The target, a 14-3-3 protein from land plants: MKGDYHRYLAEFKTGAERKEAAESTLSAYKSAQDIATAELAPTHPIRLGLALNFSVFYYEILNSPDRACNLAKQAFDEAIAELDTLGEESYKDSTLIIFFIAVET

The starting design, a 74-residue minibinder: SSEEEALAEEAEELAEEIEEEAEELAEEIDSPEVAALKVLAKNDKNLLKSGAISPEKAVFLLKVYKKQLEKLKQ

Folding the sequences together gives this model.
């Protein structure tokens, strides 16, 4: 019926816009994460923030809970293994972000 | 609630500020921190709009990122 056609068009348009935004965001995350992993300590607030945001993005936007959990677990384990890299000024921020990562899983 | 709306506005303003300042700094410094801060600020706005993160969490994270940005400017 005609009503199904209008509903279909709205879903298609919204889905295409979300897919394009998600793909652009995913590409930016992968690039930033690769650089951060190579250059920053696993306890660095920026590296931890990227891991948290990326895991939330996978879980909530891409509906990929397995990838989200794997990414979060890897970031958590790496940070815990190198807690001696915590800077005194960043300690509270990094610790709280590590906690957020653990809760999201 | 109006408290959540106020926090969401604060988060959006912080994210826009960080994005703008990181973009300007990227023209002078090619660093992994600057590149990551641009991505974090942009994505926090998107996650907030979608409801994937709370306004309270967004404000906290963006304030952490702002501190990191200020360290890079010194």
């Amino acid at each position: 019926m005609k009503g199904d056609y209008h509903r279909y068009l709205a879903e298609f348009k919204t889905g295409a816009e979300r897919k394009e935004a998600a793909e652009s965001t995913l590409s930016a995350y992968k690039s930033a994460q690769d650089i951060a992993t190579a250059e920053l300590a696993p306890t660095h607030p920026i590296r931890l923030g990227l891991a948290l945001n990326f895991s939330v993005f996978y879980y909530e936007i891409l509906n990929s809970p397995d990838r989200a959990c794997n990414l979060a677990k890897q970031a958590f384990d790496e940070a815990i293994a190198e807690l001696d890299t915590l800077g005194e000024e960043s300690y509270k921020d990094s610790t709280l972000i590590i906690f957020f990562i653990a809760v999201e899983t | 609630s109006s408290e959540e709306e106020a926090l969401a506005e604060e988060a959006e303003e912080l994210a826009e500020e960080i994005e703008e300042e990181a973009e300007e700094l990227a023209e002078e410094i090619d660093s992994p921190e600057v590149a990551a801060l641009k991505v974090l600020a942009k994505n926090d706005k998107n996650l907030l709009k979608s409801g994937a993160i709370s306004p309270e969490k967004a404000v906290f994270l963006l304030k952490v990122y702002k501190k990191q940005l200020e360290k890079l400017k010194q």

The site was a mostly helical surface, which the binder met with its second and third helices. Helix 2 lay across the target's Y29, I46, L50 and N53, while helix 3 touched the target's nonpolar L52, I97 and F100 and formed salt bridges with its E89, D93 and E104. All structures and binding effects described here are computed predictions, and none was measured. Each mutant was built on the current lead, initially the starting design, and compared with it. Replacements always refer to the binder.

The first mutant combined L61→F and V64→E in helix 3, and it scored far below the starting design. F61 kept the leucine's contacts with the target's L52 and I97 and also reached F100. E64 added a contact with the target's P45, but put a carboxylate near D93, where valine had offered a neutral surface. Repulsion between the two acids is a plausible cause, although the larger ring at 61 may have contributed.

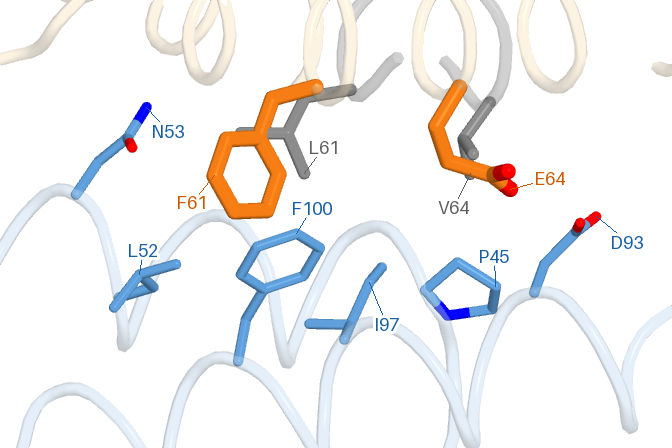
L61→F and V64→E near the target's L52, D93, I97 and F100, with old side chains gray, new ones orange and target residues blue. Here and below, any dashes link polar atoms that lie close in one sampled model; the discussion ignores those that don't recur across predictions.

A36→M with L37→N, both in helix 2, was predicted to impair binding severely. Originally, A36 grazed the target's A32, I46 and L50, and L37 rested against I46. The mutant could not be placed on the target with confidence, so its contacts are unknown. A polar amide may suit the target's I46 poorly, but neither replacement can be blamed alone.

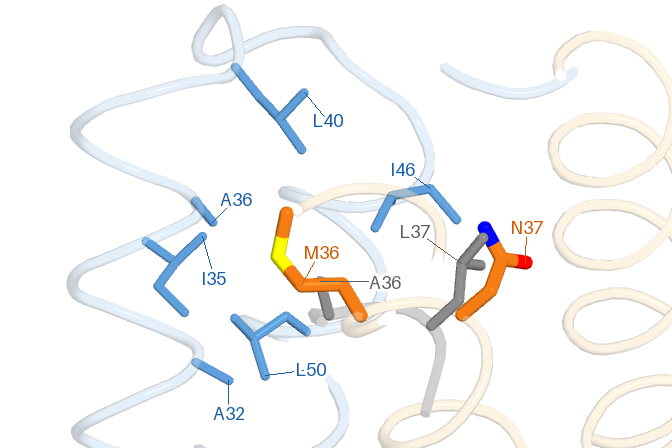
A36→M and L37→N near the target's A32, I46 and L50.

With D44→T in helix 2 and L61→A in helix 3, the binder was much less likely to bind, by the model. Threonine preserved the aspartate's hydrogen bond to the target's N53, whereas alanine lost the leucine's packing against L52 and I97. That emptied hydrophobic space is the likelier explanation, though the charge at 44 was removed too.

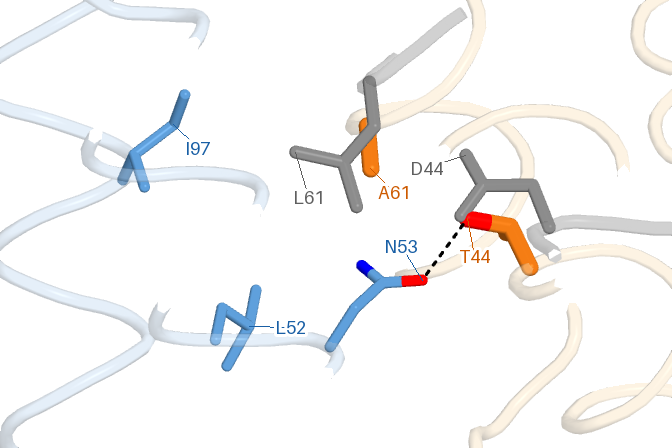
L61→A and D44→T with the target's L52, N53 and I97.

A36→L on its own was predicted to improve binding. Where alanine had only brushed the surface, leucine settled against the target's A32, I35, A36 and I46. The binder's P32, V39 and L40 each gave up some packing, but filling this nonpolar hollow apparently outweighed the losses. This mutant became the current lead.

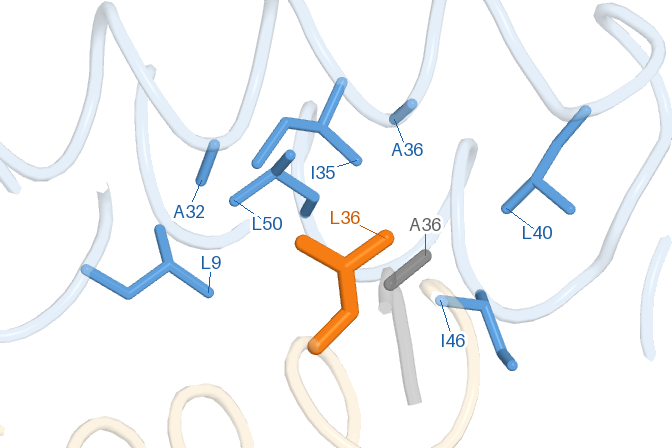
A36→L among the target's A32, I35, A36 and I46.

The helix 3 pair K67→S and Q68→N scored far below the current lead. Serine could not replace the lysine's salt bridge to the target's D93. Asparagine, shorter than glutamine, still touched the target's I46 but lost the packing on P45 and the hydrogen bond to S90. Shortening both side chains probably loosened this end of the helix, and new contacts along helix 2 did not compensate.

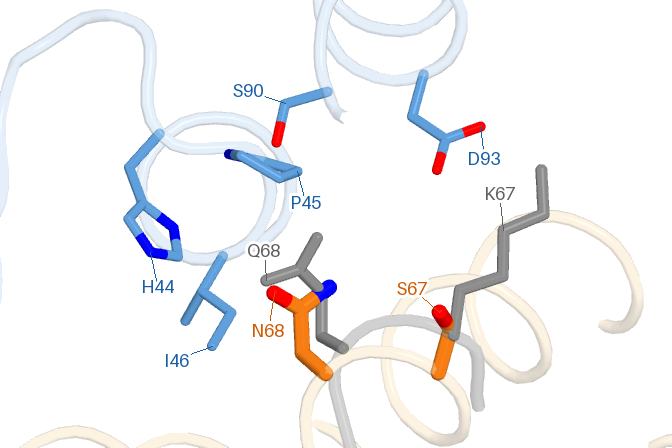
Q68→N and K67→S near the target's P45, I46, S90 and D93.

L47→I in helix 2, together with V64→H in helix 3, was predicted to impair binding sharply. Residue 47 left the target's N53 and V56 for Y29. H64 left the target's D93, packed against P45 and I97, and hydrogen-bonded to the P45 backbone. The whole binder shifted, and its L61 lost contact with I97. Either the altered branching at 47 or the ring at 64 could have displaced it.

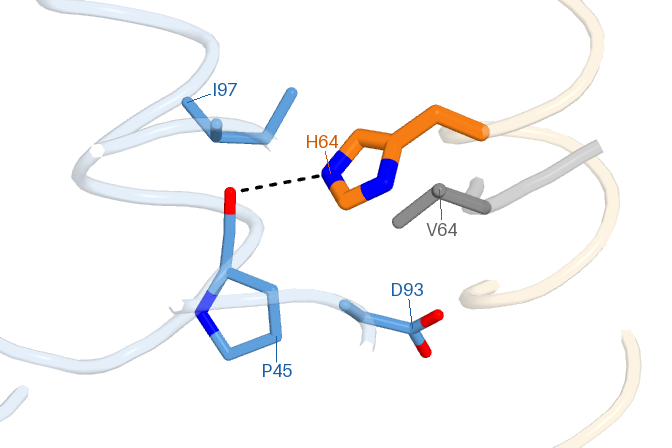
V64→H beside the target's P45, D93 and I97.

A mutant carrying N43→S in helix 2 and Q68→Y in helix 3 scored above the current lead. Serine gave up the asparagine's contact with the target's F12, but kept the hydrogen bond to Y29 and added one to N53. Tyrosine lost the glutamine's bond to the target's S90 while extending its packing from P45 and I46 to H44. Both the compact hydroxyl and the broad ring may have helped, and both were carried forward.

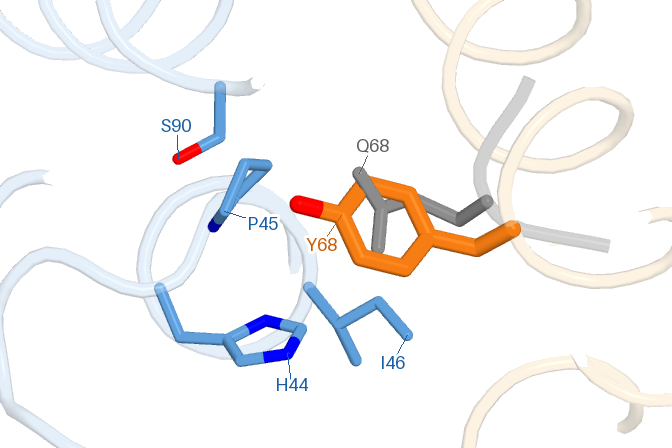
Q68→Y with the target's H44, P45, I46 and S90.

V64→S with Y68→N left predicted binding about the same. S64 stayed against the target's D93 and added a hydrogen bond to it, perhaps offsetting the retreat of N68, which touched only I46. The lead was unchanged. Since asparagine at 68 was tolerated here, losing K67 looks the likelier cause of the earlier K67→S, Q68→N result, though the surrounding sequences differed.

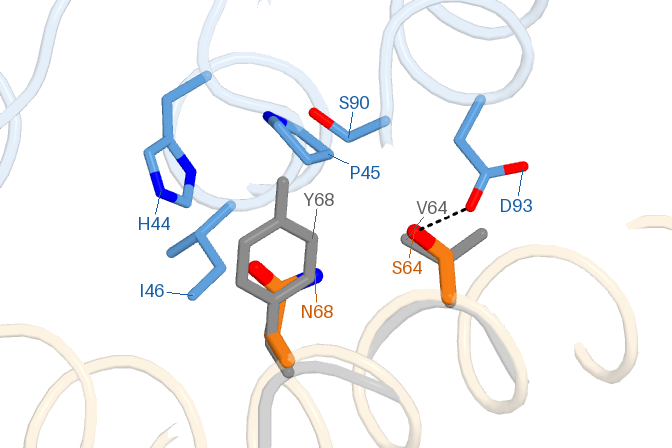
Y68→N and V64→S near the target's H44, P45, I46 and D93.

K42→I in helix 2 plus F60→E in helix 3 made the design more likely to bind, by the model. K42 had made no lasting contact, whereas isoleucine lay against F12 and T14 in a target loop. Glutamate kept only F100 from the phenylalanine's contacts with the target's L96, I97 and F100. Meanwhile, the binder's A26, P32 and A35 gained packing on the target's Y5 or H6. This wider footprint may explain the gain, which cannot be assigned to either replacement. The pair entered the current lead.

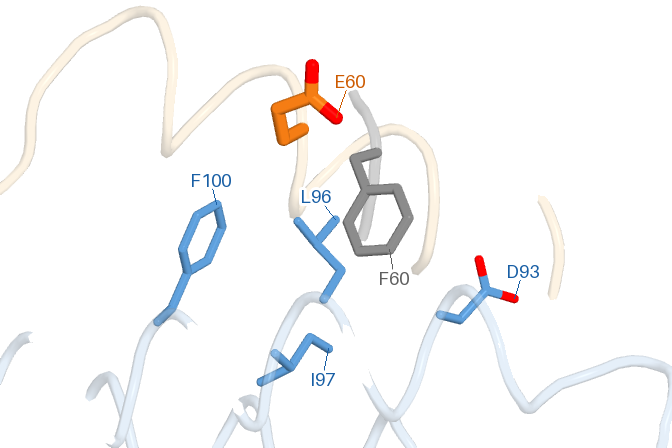
F60→E beside the target's L96, I97 and F100.

E60→H scored level with the current lead and was not adopted. Histidine touched the target's F100 just as glutamate had, suggesting that the negative charge was unimportant. The binder's I42 slipped off the target's T14 without evident cost.

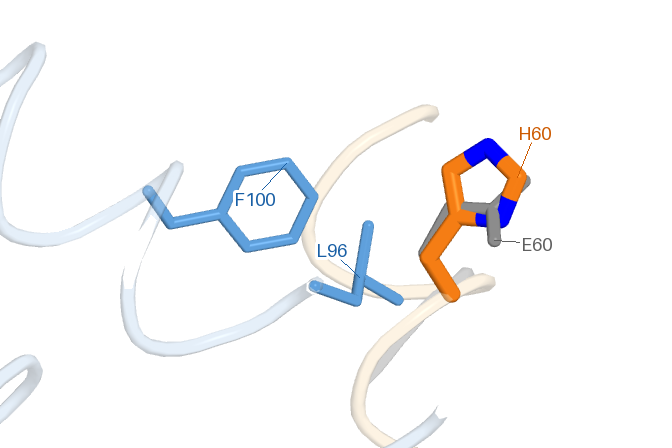
E60→H near the target's L96 and F100.

L47→R was predicted to impair binding. Arginine retained the leucine's packing on the target's N53 and V56 and even added a hydrogen bond to N53. However, the binder's S43, A52 and I53 lost packing on the target's Y29, E60 and V56, respectively. The long, charged side chain probably disturbed its neighbors by more than the new bond was worth.

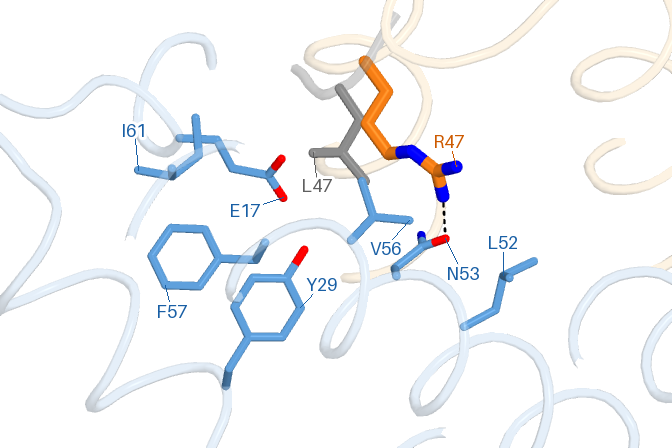
L47→R with the target's Y29, N53 and V56.

After S43→I, the binder was far less likely to bind, by the model. Serine in the current lead touched the target's F12 and hydrogen-bonded to Y29 and N53, but isoleucine merely packed against Y29. The binder shifted and lost contacts with the target's Y5 and H6. Asparagine and serine had both bonded to Y29, so this position appears to need a compact polar group.

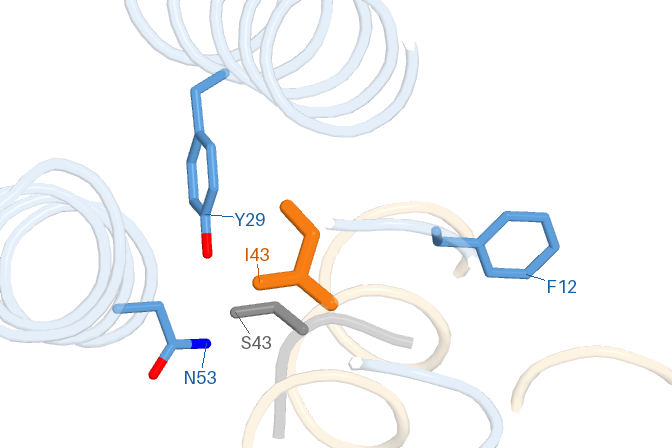
S43→I among the target's F12, Y29 and N53.

Combining I42→V with V64→I made no clear difference to predicted binding, and neither was kept. The shorter valine lost touch with the target's F12 and T14, while the longer isoleucine added I97 to the existing contact with D93. The effects may have canceled, or both may have been small.

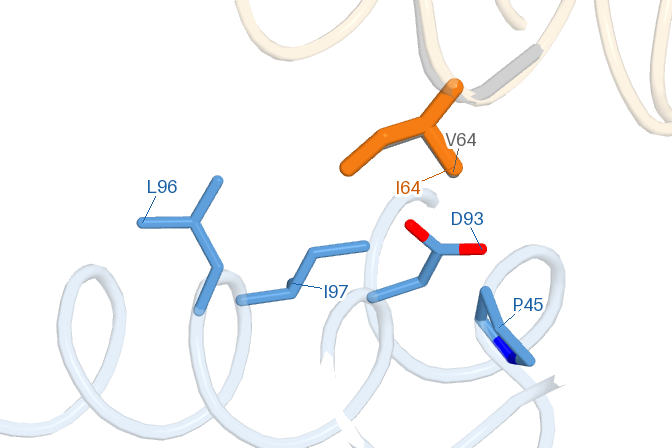
V64→I near the target's D93 and I97.

A35→L in helix 2 and K71→A in helix 3 together scored about the same as the current lead, which stayed in place. Leucine gave up the alanine's packing on the target's Y5 and H6 and only skimmed I35. A71 lost the salt bridge to the target's E89, and the binder's A26, P32 and V39 shed contacts too. These losses do not explain the level result, and they caution against treating every contact as essential.

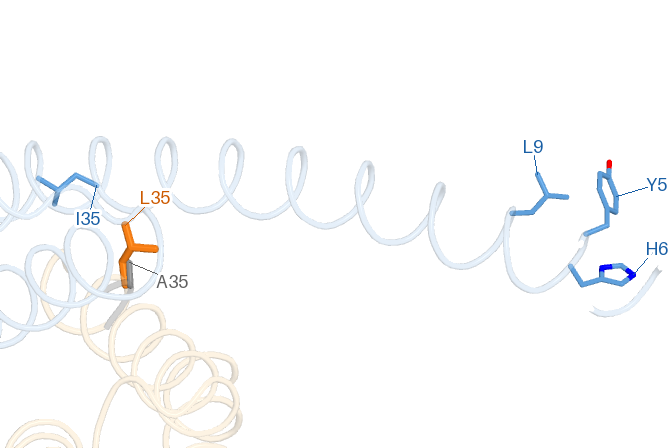
A35→L near the target's Y5, H6 and I35.

Y65→F in helix 3 was predicted to leave binding essentially unchanged, and was set aside. Tyrosine had lightly touched the target's P45 and G49, and phenylalanine sat more firmly on G49. The hydroxyl therefore seemed to contribute little.

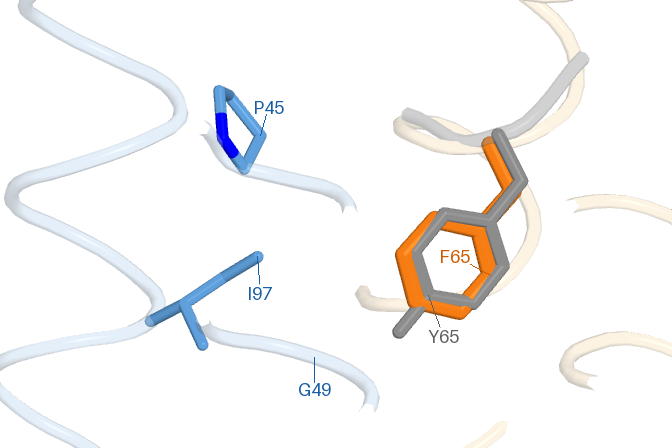
Y65→F beside the target's P45 and G49.

With I42→M and E60→K, the design was about as likely to bind as before, by the model. Methionine covered the target's F12 and T14, as isoleucine had, and also reached K13. Lysine still touched the target's F100 despite the reversed charge, again suggesting a permissive position. Neither replacement was retained.

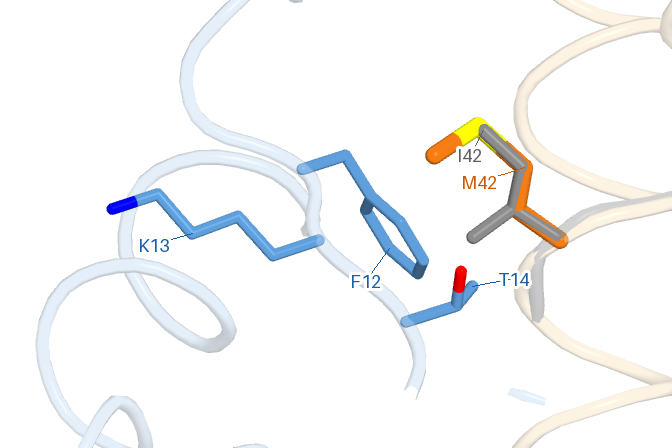
I42→M against the target's F12, K13 and T14.

K57→I with Y68→E, both in helix 3, also scored on a par with the current lead and did not replace it. I57 kept the contact with the target's F100 but lost the salt bridge to E104. E68 exchanged the tyrosine's packing on the target's H44, P45 and D93, and its hydrogen bond to D93, for a contact with I46. It also brought a like charge near D93. The contacts do not reveal why this was tolerated.

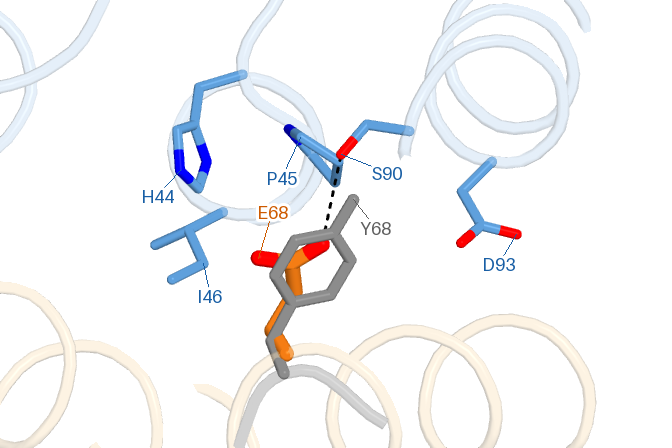
Y68→E near the target's H44, P45, I46 and D93.

The helix 2 replacements I42→D and K45→E were predicted to impair binding. I42 had packed on the target's F12 and T14, and K45 on T14, but neither acid held a contact. The binder's P32 and A35 also came away from the target's Y5, and V39 from F12. Because valine at 42 had lost its contacts without apparent harm, the added negative charge or the change at 45 may have mattered more than the missing isoleucine.

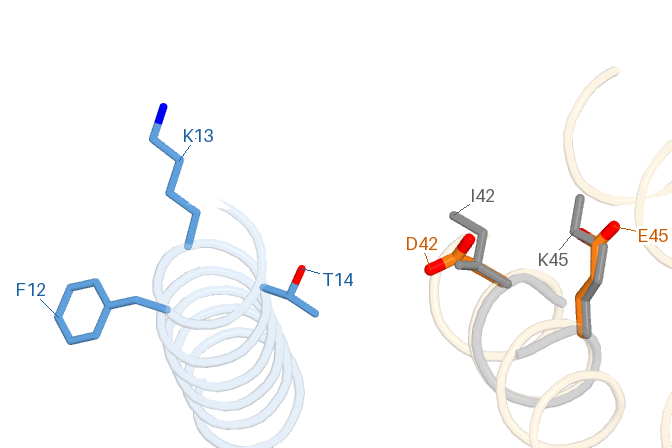
I42→D and K45→E beside the target's F12, K13 and T14.

The best design overall carried A36→L, K42→I, N43→S, F60→E and Q68→Y. It scored far above the starting design, and its interface was predicted with confidence.

Its sequence: SSEEEALAEEAEELAEEIEEEAEELAEEIDSPEVALLKVLAISDKNLLKSGAISPEKAVELLKVYKKYLEKLKQ

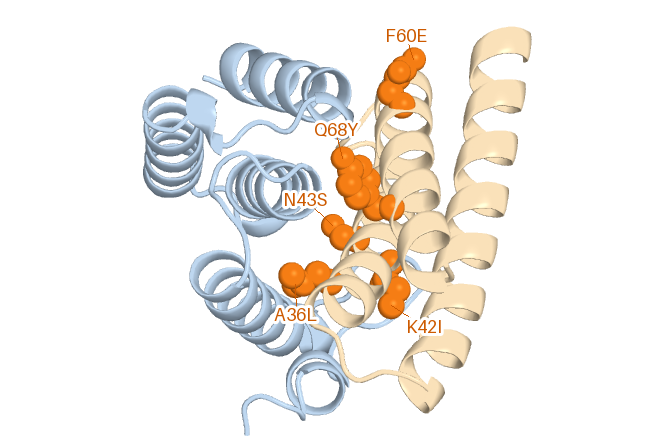
The final complex, with the target pale blue, the binder pale orange and side chains that differ from the start shown as orange spheres.

On this target, the predictions favor a binder whose helix 2 combines nonpolar packing with a small polar anchor. The clearest preferences are leucine at binder position 36, filling the hollow by the target's A32, I35 and I46, and a compact hydrogen-bonding residue such as serine at 43, facing Y29 and N53. Leucine is also favored at 47, against the target's V56. Evidence from paired replacements supports leucine at 37 and 61, a nonpolar residue at 42, a modest uncharged side chain at 64, and lysine at 67 to meet the target's D93. Binder positions 60, 65 and 68 appear more forgiving, and the salt bridges from 57 and 71 may be dispensable.

The predictions argue against a bulky hydrophobic residue at 43 and arginine at 47. Less certainly, they disfavor alanine or phenylalanine at 61, glutamate or histidine at 64, and acids at both 42 and 45 facing the target's F12–T14 loop.